# A two-helix minibinder on a MarR family regulator

The starting design was an 85-residue minibinder that laid two helices across a largely helical surface of its target, a MarR family DNA-binding transcriptional regulator from Jannaschia. The sequence used may cover only one domain of that protein.

Target sequence: MAKPSSPKALADLIDRLAPALRRTQGSGADRGPRVALMAELSDNGPATMRDLASHLHVSPQAVTGLVDQLEAEGLLARERHPTDRRKTVIRLNDHARENVKAARAARTDGLSSLFADIPKEDRAAFARVARTLLDRLS

Starting binder: GEEEEEFEAAYKRAKARLKILLRIARRLEERAKRRRRNDDRNNDGSREESREDLFEKIIRKMLNIIIEFLDEFFYFYFMRQMRRR

Predicted structure:
């Protein structure tokens, strides 16, 4: 509340809006679903296919396709579930996990820098509109 | 290198689009305030809700444009870092 329209606050706000907007609008960009999957695994750790489909609001078939592509690129692996050996969990390798964190930080810093050139009044107007939208989409 | 040029180009595109979208958002907020002041007292709450819905719709489109650029930015940065390690 003390800095509701600072460049960093606005960057964080847009970052929170992105998954909600993807759910309601459907992106045409191929990179969006891959980014969302990697971010989910980085944030919440290994997950089953069912958990990923549920959390990302996509079909199980879409999750399988994304996992196959990312596994072929060496970014994640299928592993046995630690307490149910019949279940498979999906896990980012450690190198990929660190680079997801770095890419998210760089995106936030870059976006914050873009807002630094924007007059305070314009940032405040945008913050009010964006927070209202975030509240409605939560 | 080539990766740094792509990064800078994506950043410039995101900056230009952000400035345009912020200007549009301000103009729409000003229009919404002016329409509320025009005291059309037909008890037209549906007109006010309709203006709020249009405003929200435009803001969603603006944010989606920014988010698509951020996903592209994330992806290029991530792939660049994966290759360096």
């Amino acid at each position: 509340m003390a800095k509701p329209s600072s460049p960093k606050a606005l960057a964080d706000l847009i970052d929170r809006l992105a998954p909600a907007l993807r759910r309601t609008q459907g992106s045409g960009a191929d990179r969006g679903p891959r980014v969302a999957l990697m971010a989910e695994l980085s944030d919440n750790g290994p997950a089953t296919m069912r958990d990923l489909a549920s959390h990302l609001h996509v079909s199980p078939q879409a999750v399988t396709g994304l996992v196959d592509q990312l596994e072929a690129e060496g970014l994640l692996a299928r592993e046995r579930h630690p307490t149910d050996r019949r279940k498979t969990v999906i896990r980012l390798n450690d190198h990929a996990r660190e680079n997801v964190k770095a890419a998210r930080a760089a995106r936030t810093d870059g976006l914050s820098s873009l807002f630094a050139d924007i007059p305070k009044e314009d940032r405040a107007a945008f913050a009010r509109v964006a927070r209202t939208l975030l509240d409605r989409l939560s | 290198g080539e990766e740094e040029e792509e990064f800078e180009a994506a950043y410039k595109r995101a900056k230009a689009r952000l400035k345009i979208l912020l200007r549009i958002a301000r103009r729409l907020e000003e229009r919404a305030k002016r329409r509320r002041r025009n005291d059309d007292r037909n008890n037209d709450g549906s007109r006010e809700e309709s203006r709020e819905d249009l405003f929200e719709k435009i803001i969603r489109k603006m944010l989606n444009i920014i988010i698509e650029f951020l996903d592209e930015f994330f992806y290029f940065y991530f792939m660049r870092q994966m290759r360096r390690r």

The binder's first helix ran from target Leu114 toward Arg128, pairing charges with Asp117, Asp122 and Arg128. Its second helix crossed target Leu133, Phe126 and Leu111, then set Phe74 and Phe78 against target Val35, Met38 and Val100.

All structures and binding effects here were computed, and none was measured. Each variant was built on, and compared with, the best design so far, called the template.

## The first helix and its neighbours

The first variant combined Leu22Ala, Arg26Glu, Glu29Ala and Ile59Met, and its predicted affinity was lower. It could not be placed reliably on the target. Binder Leu22 had covered target Phe115, Ile118 and Phe126, while binder Arg26 and Glu29 had paired with target Asp122 and Arg128. Shrinking the leucine and giving up both charge pairs probably outweighed anything methionine offered near target Val129.

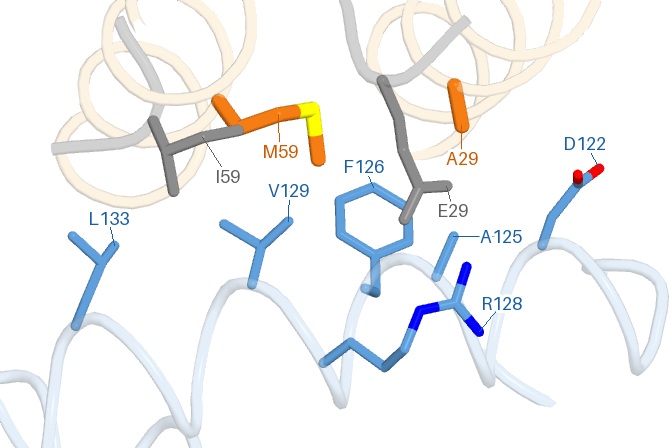
Ile59Met and Glu29Ala near target Ala125, Arg128 and Val129, with old side chains gray, new ones orange and target residues blue. Only one of the repeated predictions is pictured each time, with dashes for its possible hydrogen bonds; a bond that most other predictions lack is treated as absent in the text.

Glu29Asp with Phe73Leu raised predicted affinity, and this variant became the template. The shorter Asp29 no longer held target Ala125 or Arg128 steadily, while Leu73 lay against target Arg107 as the phenylalanine had. The contacts offered no clear explanation for the gain.

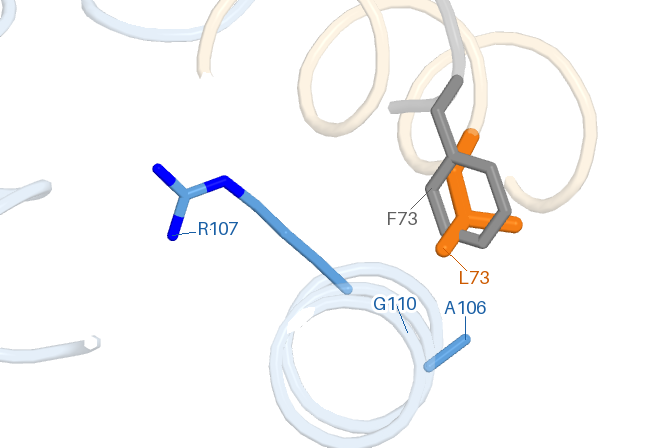
Phe73Leu beside target Ala106, Arg107 and Gly110.

Arg13Lys with Arg35Gln left predicted affinity about the same, so the template stayed. Neither binder position touched the target consistently before or after, which likely explains the tolerance.

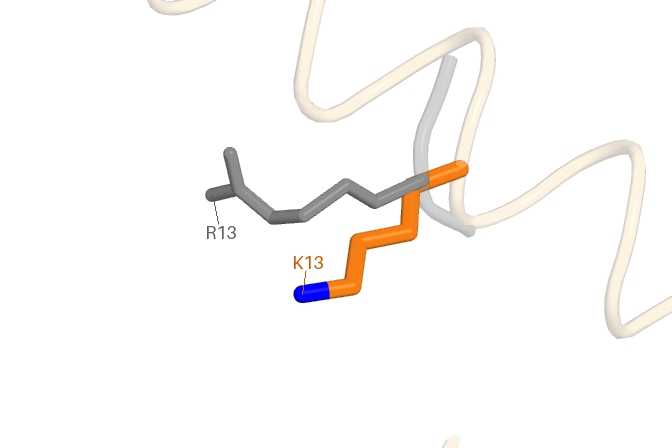
Arg13Lys, with no target residue close enough to be drawn.

## The second helix around target Arg107

With Leu70Val and Asp71Tyr, predicted affinity was much lower. Binder Leu70 had rested on target Arg107 and Leu111, and Asp71 on target Val35, but the variant had no dependable pose. Valine branches close to the backbone and suits helices less well, while tyrosine put a bulky ring where an acid had sat near target arginines. Either could have disturbed the fit.

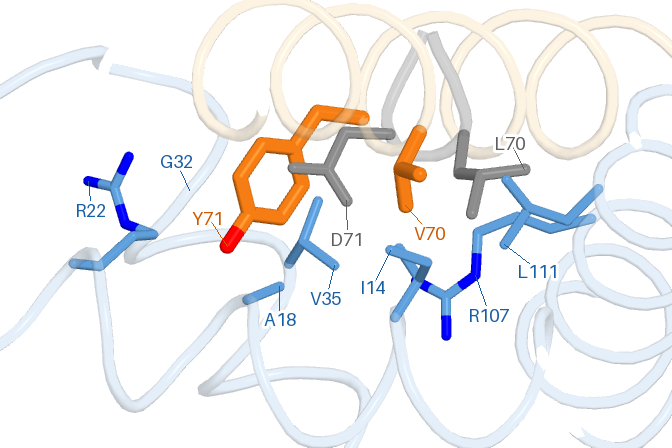
Asp71Tyr and Leu70Val near target Arg22, Val35, Arg107 and Leu111.

Tyr11His, Ala14Ile, Ile66Gly and Leu70Thr together lowered predicted affinity sharply. No convincing complex emerged. Binder Tyr11 had hydrogen-bonded to target Ser113, and binder Ile66 had touched target Ile14 and Phe115. Glycine removed that greasy side chain and, like threonine, is a poor helix former, so packing and helix stability may both have suffered.

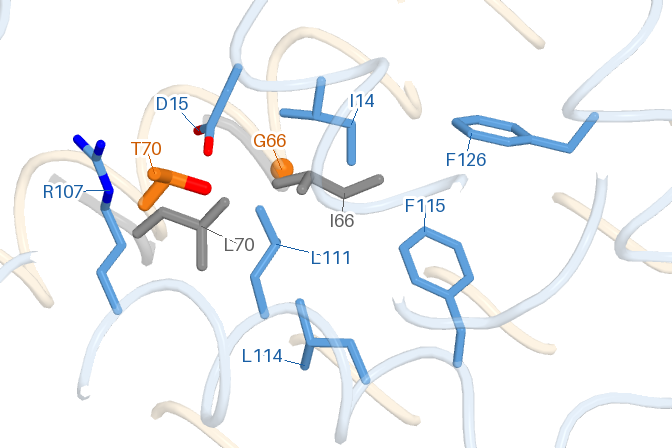
Leu70Thr and Ile66Gly near target Ile14, Arg107, Leu111 and Phe115.

Predicted affinity was also lower for Leu70Gln with Phe74Glu. Gln70 kept the leucine's contacts and added a hydrogen bond to target Asp15. Glu74 formed a salt bridge with target Arg107 but lost the ring's contacts with target Val100, Ala103 and Arg104. The new polar bonds apparently did not repay the lost nonpolar burial.

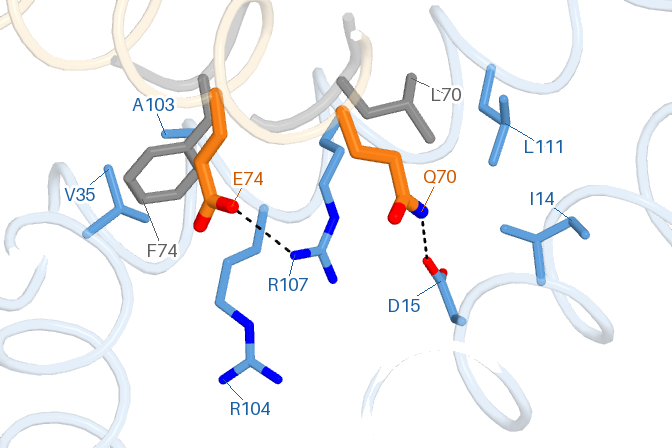
Phe74Glu and Leu70Gln near target Asp15, Val35, Ala103 and Arg107.

Leu73Asn with Tyr77Leu gave a much lower predicted affinity, and the binder's placement became uncertain. Leu73 had leaned on target Arg107, and Tyr77 had covered target Ala102, Ala103 and Ala106. Small alanines leave a flat surface that suits a ring, which leucine may have covered poorly, while asparagine offered little nonpolar surface.

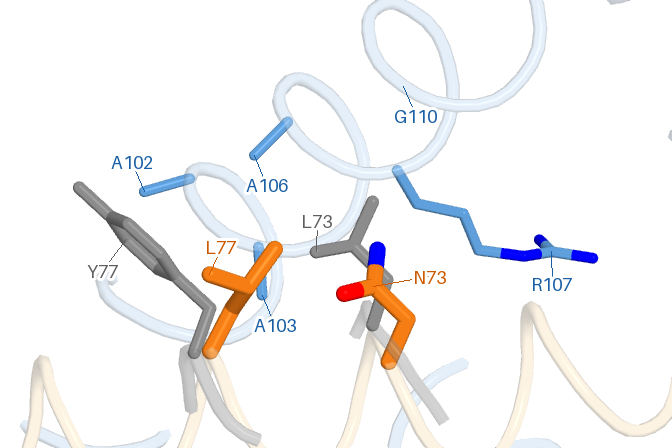
Tyr77Leu and Leu73Asn facing target Ala102, Ala103, Ala106 and Arg107.

The set Arg60Tyr, Leu73Lys, Phe74Met and Tyr75Trp came out far lower in predicted affinity. In the template, binder Arg60 had hydrogen-bonded to target Thr24, binder Tyr75 had done so to target Arg34, and Phe74 had lain between target Val35 and Ala103. The variant found no reliable pose. Losing the phenyl ring and putting a positive lysine beside target Arg107 were both plausible costs.

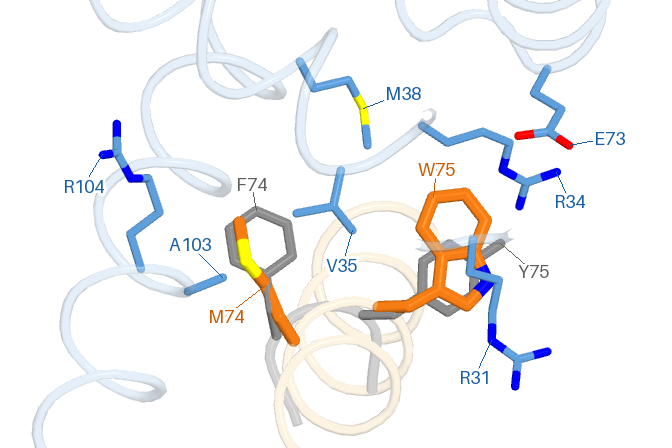
Phe74Met and Tyr75Trp near target Arg31, Arg34, Val35 and Ala103.

## Hydrophobic packing along the second helix

For Glu56Val with Leu63Ile, predicted affinity dropped steeply. Binder Glu56 had only grazed target Leu133 and Arg136, whereas Leu63 had nestled among target Leu17, Leu21 and Phe126. The resulting pose was too uncertain to read. Isoleucine has leucine's size but branches earlier, so shape may have mattered, as may adding two β-branched residues to one helix.

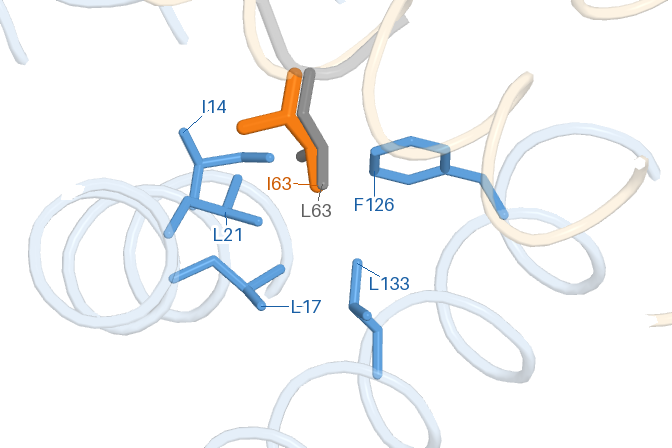
Leu63Ile among target Leu17, Leu21 and Phe126.

Arg26Asn, Glu56Asn, Asp71Asn and Phe78His made predicted affinity much lower, with no well-defined complex. Neutral Asn26 could not reproduce the salt bridge to target Asp122. Binder Phe78 had been surrounded by target Met38, Leu75, Ala96, Asn99 and Val100, a mostly nonpolar pocket that probably suited the more polar histidine less well.

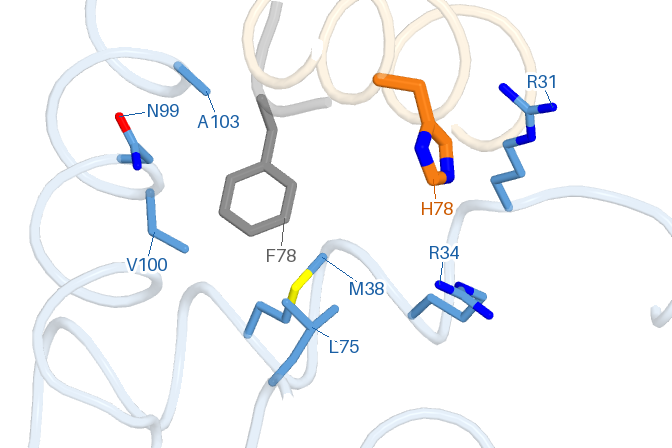
Phe78His near target Met38, Leu75 and Val100, with the variant laid onto the template's pose.

A large fall in predicted affinity followed Tyr11Ile, Phe69Ile, Phe74Ile and Met82Val. The binder no longer settled into a trustworthy position. Its Tyr11 and Phe69 had touched target Leu114, Phe74 had spanned target Val35 to Arg107, and Met82 had reached target His95, Ala96 and Asn99. Every replacement was hydrophobic but shorter and β-branched, suggesting that greasiness could not substitute for reach and shape.

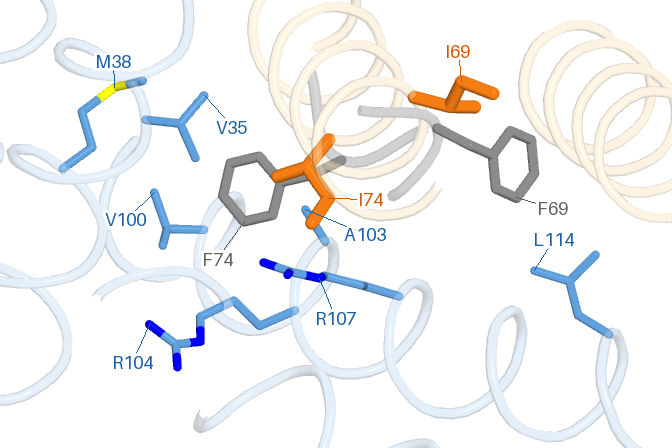
Phe74Ile and Phe69Ile near target Val35, Ala103, Arg107 and Leu114.

Tyr75Arg with Phe78Lys had a far lower predicted affinity and could not be positioned with confidence. Binder Tyr75 had lain against target Arg31 and Arg34, where another arginine would be expected to meet repulsion. Lysine meanwhile brought a charge to the pocket lined by target Met38, Leu75 and Val100.

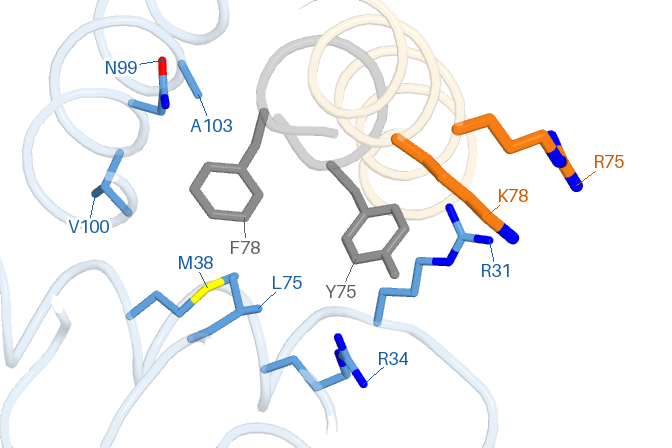
Phe78Lys and Tyr75Arg near target Arg31, Arg34, Met38 and Leu75, with the variant laid onto the template's pose.

When Arg60Ser was paired with Phe78Thr, predicted affinity was lower. Ser60 lost the arginine's packing on target Leu21 and its hydrogen bond to target Thr24. Thr78 still touched target Met38 and Asn99, but no longer Leu75, Ala96 or Val100. Both side chains seemed too short for their sites.

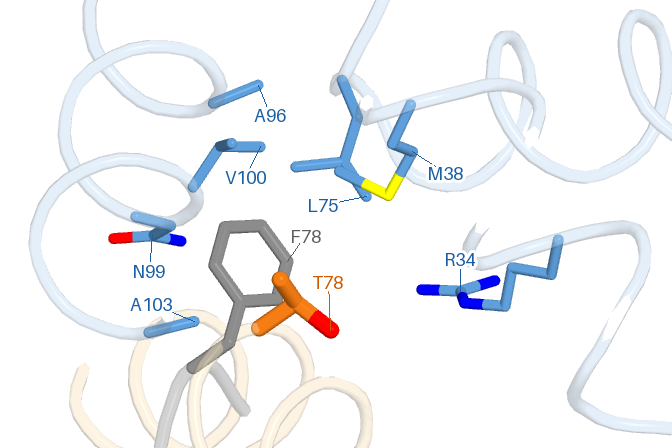
Phe78Thr facing target Met38, Leu75, Asn99 and Val100.

## The surface around target Leu114 and Phe126

Tyr11Arg, Ala14Met, Leu22Met and Leu70Ala together gave a much higher predicted affinity, and all were carried into the new template. Binder Arg11 kept a hydrogen bond to target Ser113, and binder Met14 just brushed target Leu114. Where the template's Leu22 had touched only target Ile118, the longer, flexible Met22 also reached target Asp122 and Phe126.

Ala70 still contacted target Arg107 and Leu111, and the neighbouring binder Asp71 regained a salt bridge to Arg107. Unlike the valine, threonine and glutamine tried earlier, alanine is both tiny and strongly helix-favouring, so it may have let the helix seat better. No replacement could be credited individually.

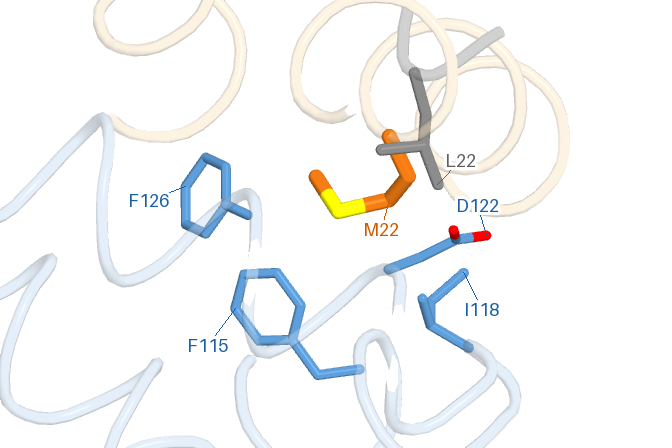
Leu22Met beside target Phe115, Ile118, Asp122 and Phe126.

Arg11Val, Met62Asp, Ile66Phe and Glu72Asp brought predicted affinity down. Val11 lost the hydrogen bond to target Ser113, and Asp62 gave up the methionine's contact with target Phe126. Phe66 picked up target Leu111, Leu114 and Phe115 but also left Phe126, while Asp72 kept the salt bridge to target Arg31. Uncovering Phe126 may have cost more than the new ring earned.

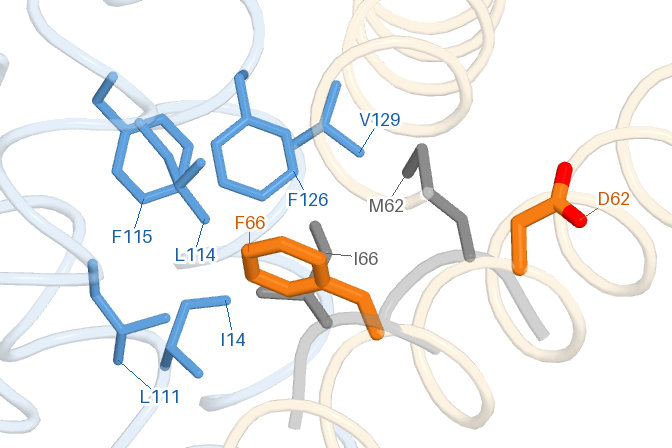
Ile66Phe and Met62Asp near target Ile14, Leu111, Phe115 and Phe126.

Leu63Tyr with Ile67Gln was lower in predicted affinity. Tyr63 kept target Leu17 and gained target Ile14, but lost Leu21 and Phe126. Gln67 stayed on target Ala18, now bringing a polar group to a nonpolar spot. Taken with the isoleucine variant, this hinted that position 63 suited leucine's particular shape.

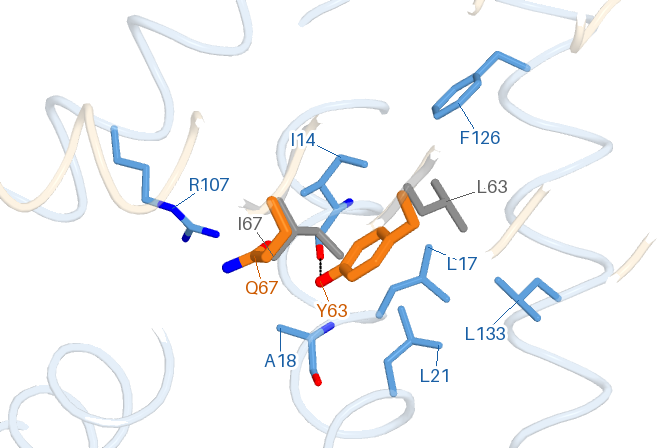
Leu63Tyr and Ile67Gln near target Leu17, Ala18, Leu21 and Phe126.

## The second helix's tip and flanks

Predicted affinity was much lower with Phe69Val and Met82Ser. Val69 no longer reached target Leu114. Ser82 only skimmed target Leu75 and Asn99, where methionine had packed against both, along with His95 and Ala96. Long nonpolar side chains seemed valuable at one or both of these outlying sites.

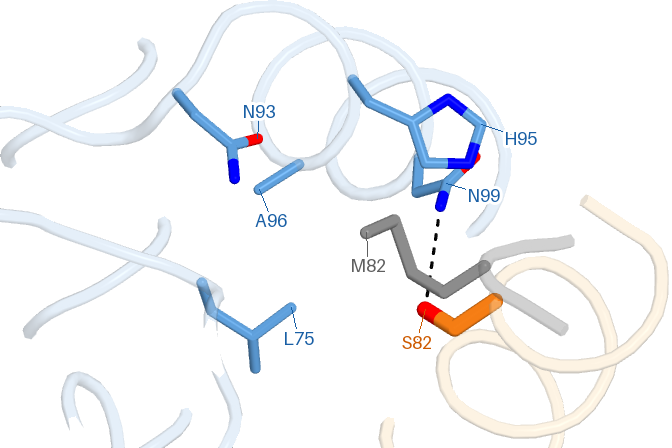
Met82Ser near target Leu75, His95, Ala96 and Asn99.

Lys19Ala, Leu28Gln, Phe74Val and Arg85Gly yielded a lower predicted affinity. Binder positions 19, 28 and 85 had made only glancing contacts, and Gln28 actually packed more firmly on target Val129. Val74 kept target Val35, Ala103 and Arg107 but lost Met38, Val100 and Arg104, making the underfilled site the likeliest cause.

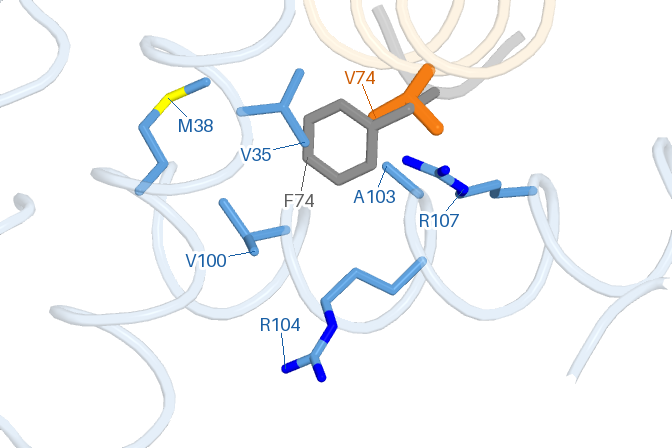
Phe74Val among target Val35, Met38, Val100, Ala103 and Arg107.

Combining Arg11Tyr, Arg26Asn, Asn64Arg and Ile66Arg lowered predicted affinity greatly and left no credible pose. Tyrosine at binder position 11 had served in earlier templates, so it was the weaker suspect. Asn26 could not form the salt bridge with target Asp122, Arg64 added bulk near target Leu21 and Gln25, and Arg66 put a charge where isoleucine had met target Ile14 and Phe126.

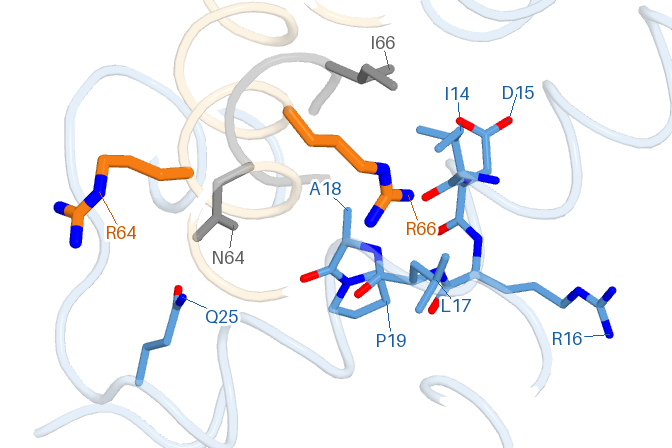
Ile66Arg and Asn64Arg near target Ile14, Ala18 and Gln25, with the variant laid onto the template's pose.

## The complete interface

The best design overall carried Tyr11Arg, Ala14Met, Leu22Met, Glu29Asp, Leu70Ala and Phe73Leu. Its predicted affinity was much higher than the starting design's, and its interface was modelled with confidence, with binder Asp29 now paired with target Arg128.

Final binder: GEEEEEFEAARKRMKARLKILMRIARRLDERAKRRRRNDDRNNDGSREESREDLFEKIIRKMLNIIIEFADELFYFYFMRQMRRR

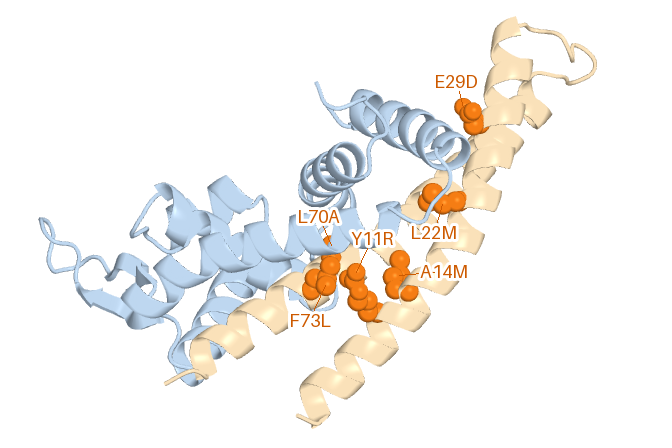
The whole final complex, with the target pale blue, the binder pale orange and the side chains that differ from the start as orange spheres.

## What this target wants from a binder

Every variant changed several residues, so preferences at single positions remain inferences. The predictions favoured phenylalanines at binder positions 74 and 78, filling the surface around target Val35, Met38 and Val100, flanked by Tyr75, Tyr77 and a long Met82. They also favoured nonpolar cover for target Phe126 from binder Met22, Met62, Leu63 and Ile66, with Phe69 reaching target Leu114. Small Ala70 and nonpolar Leu73 suited the stretch beside target Arg107.

Around those patches, the favoured polar pairings were binder Arg26 with target Asp122, acids at binder 71 and 72 with target Arg107 and Arg31, and hydrogen-bond donors at binder 11 and 60 for target Ser113 and Thr24. The predictions argued against shortening or charging the large hydrophobic side chains, adding glycine or β-branched residues to the second helix, and placing positive charges next to the target's arginines.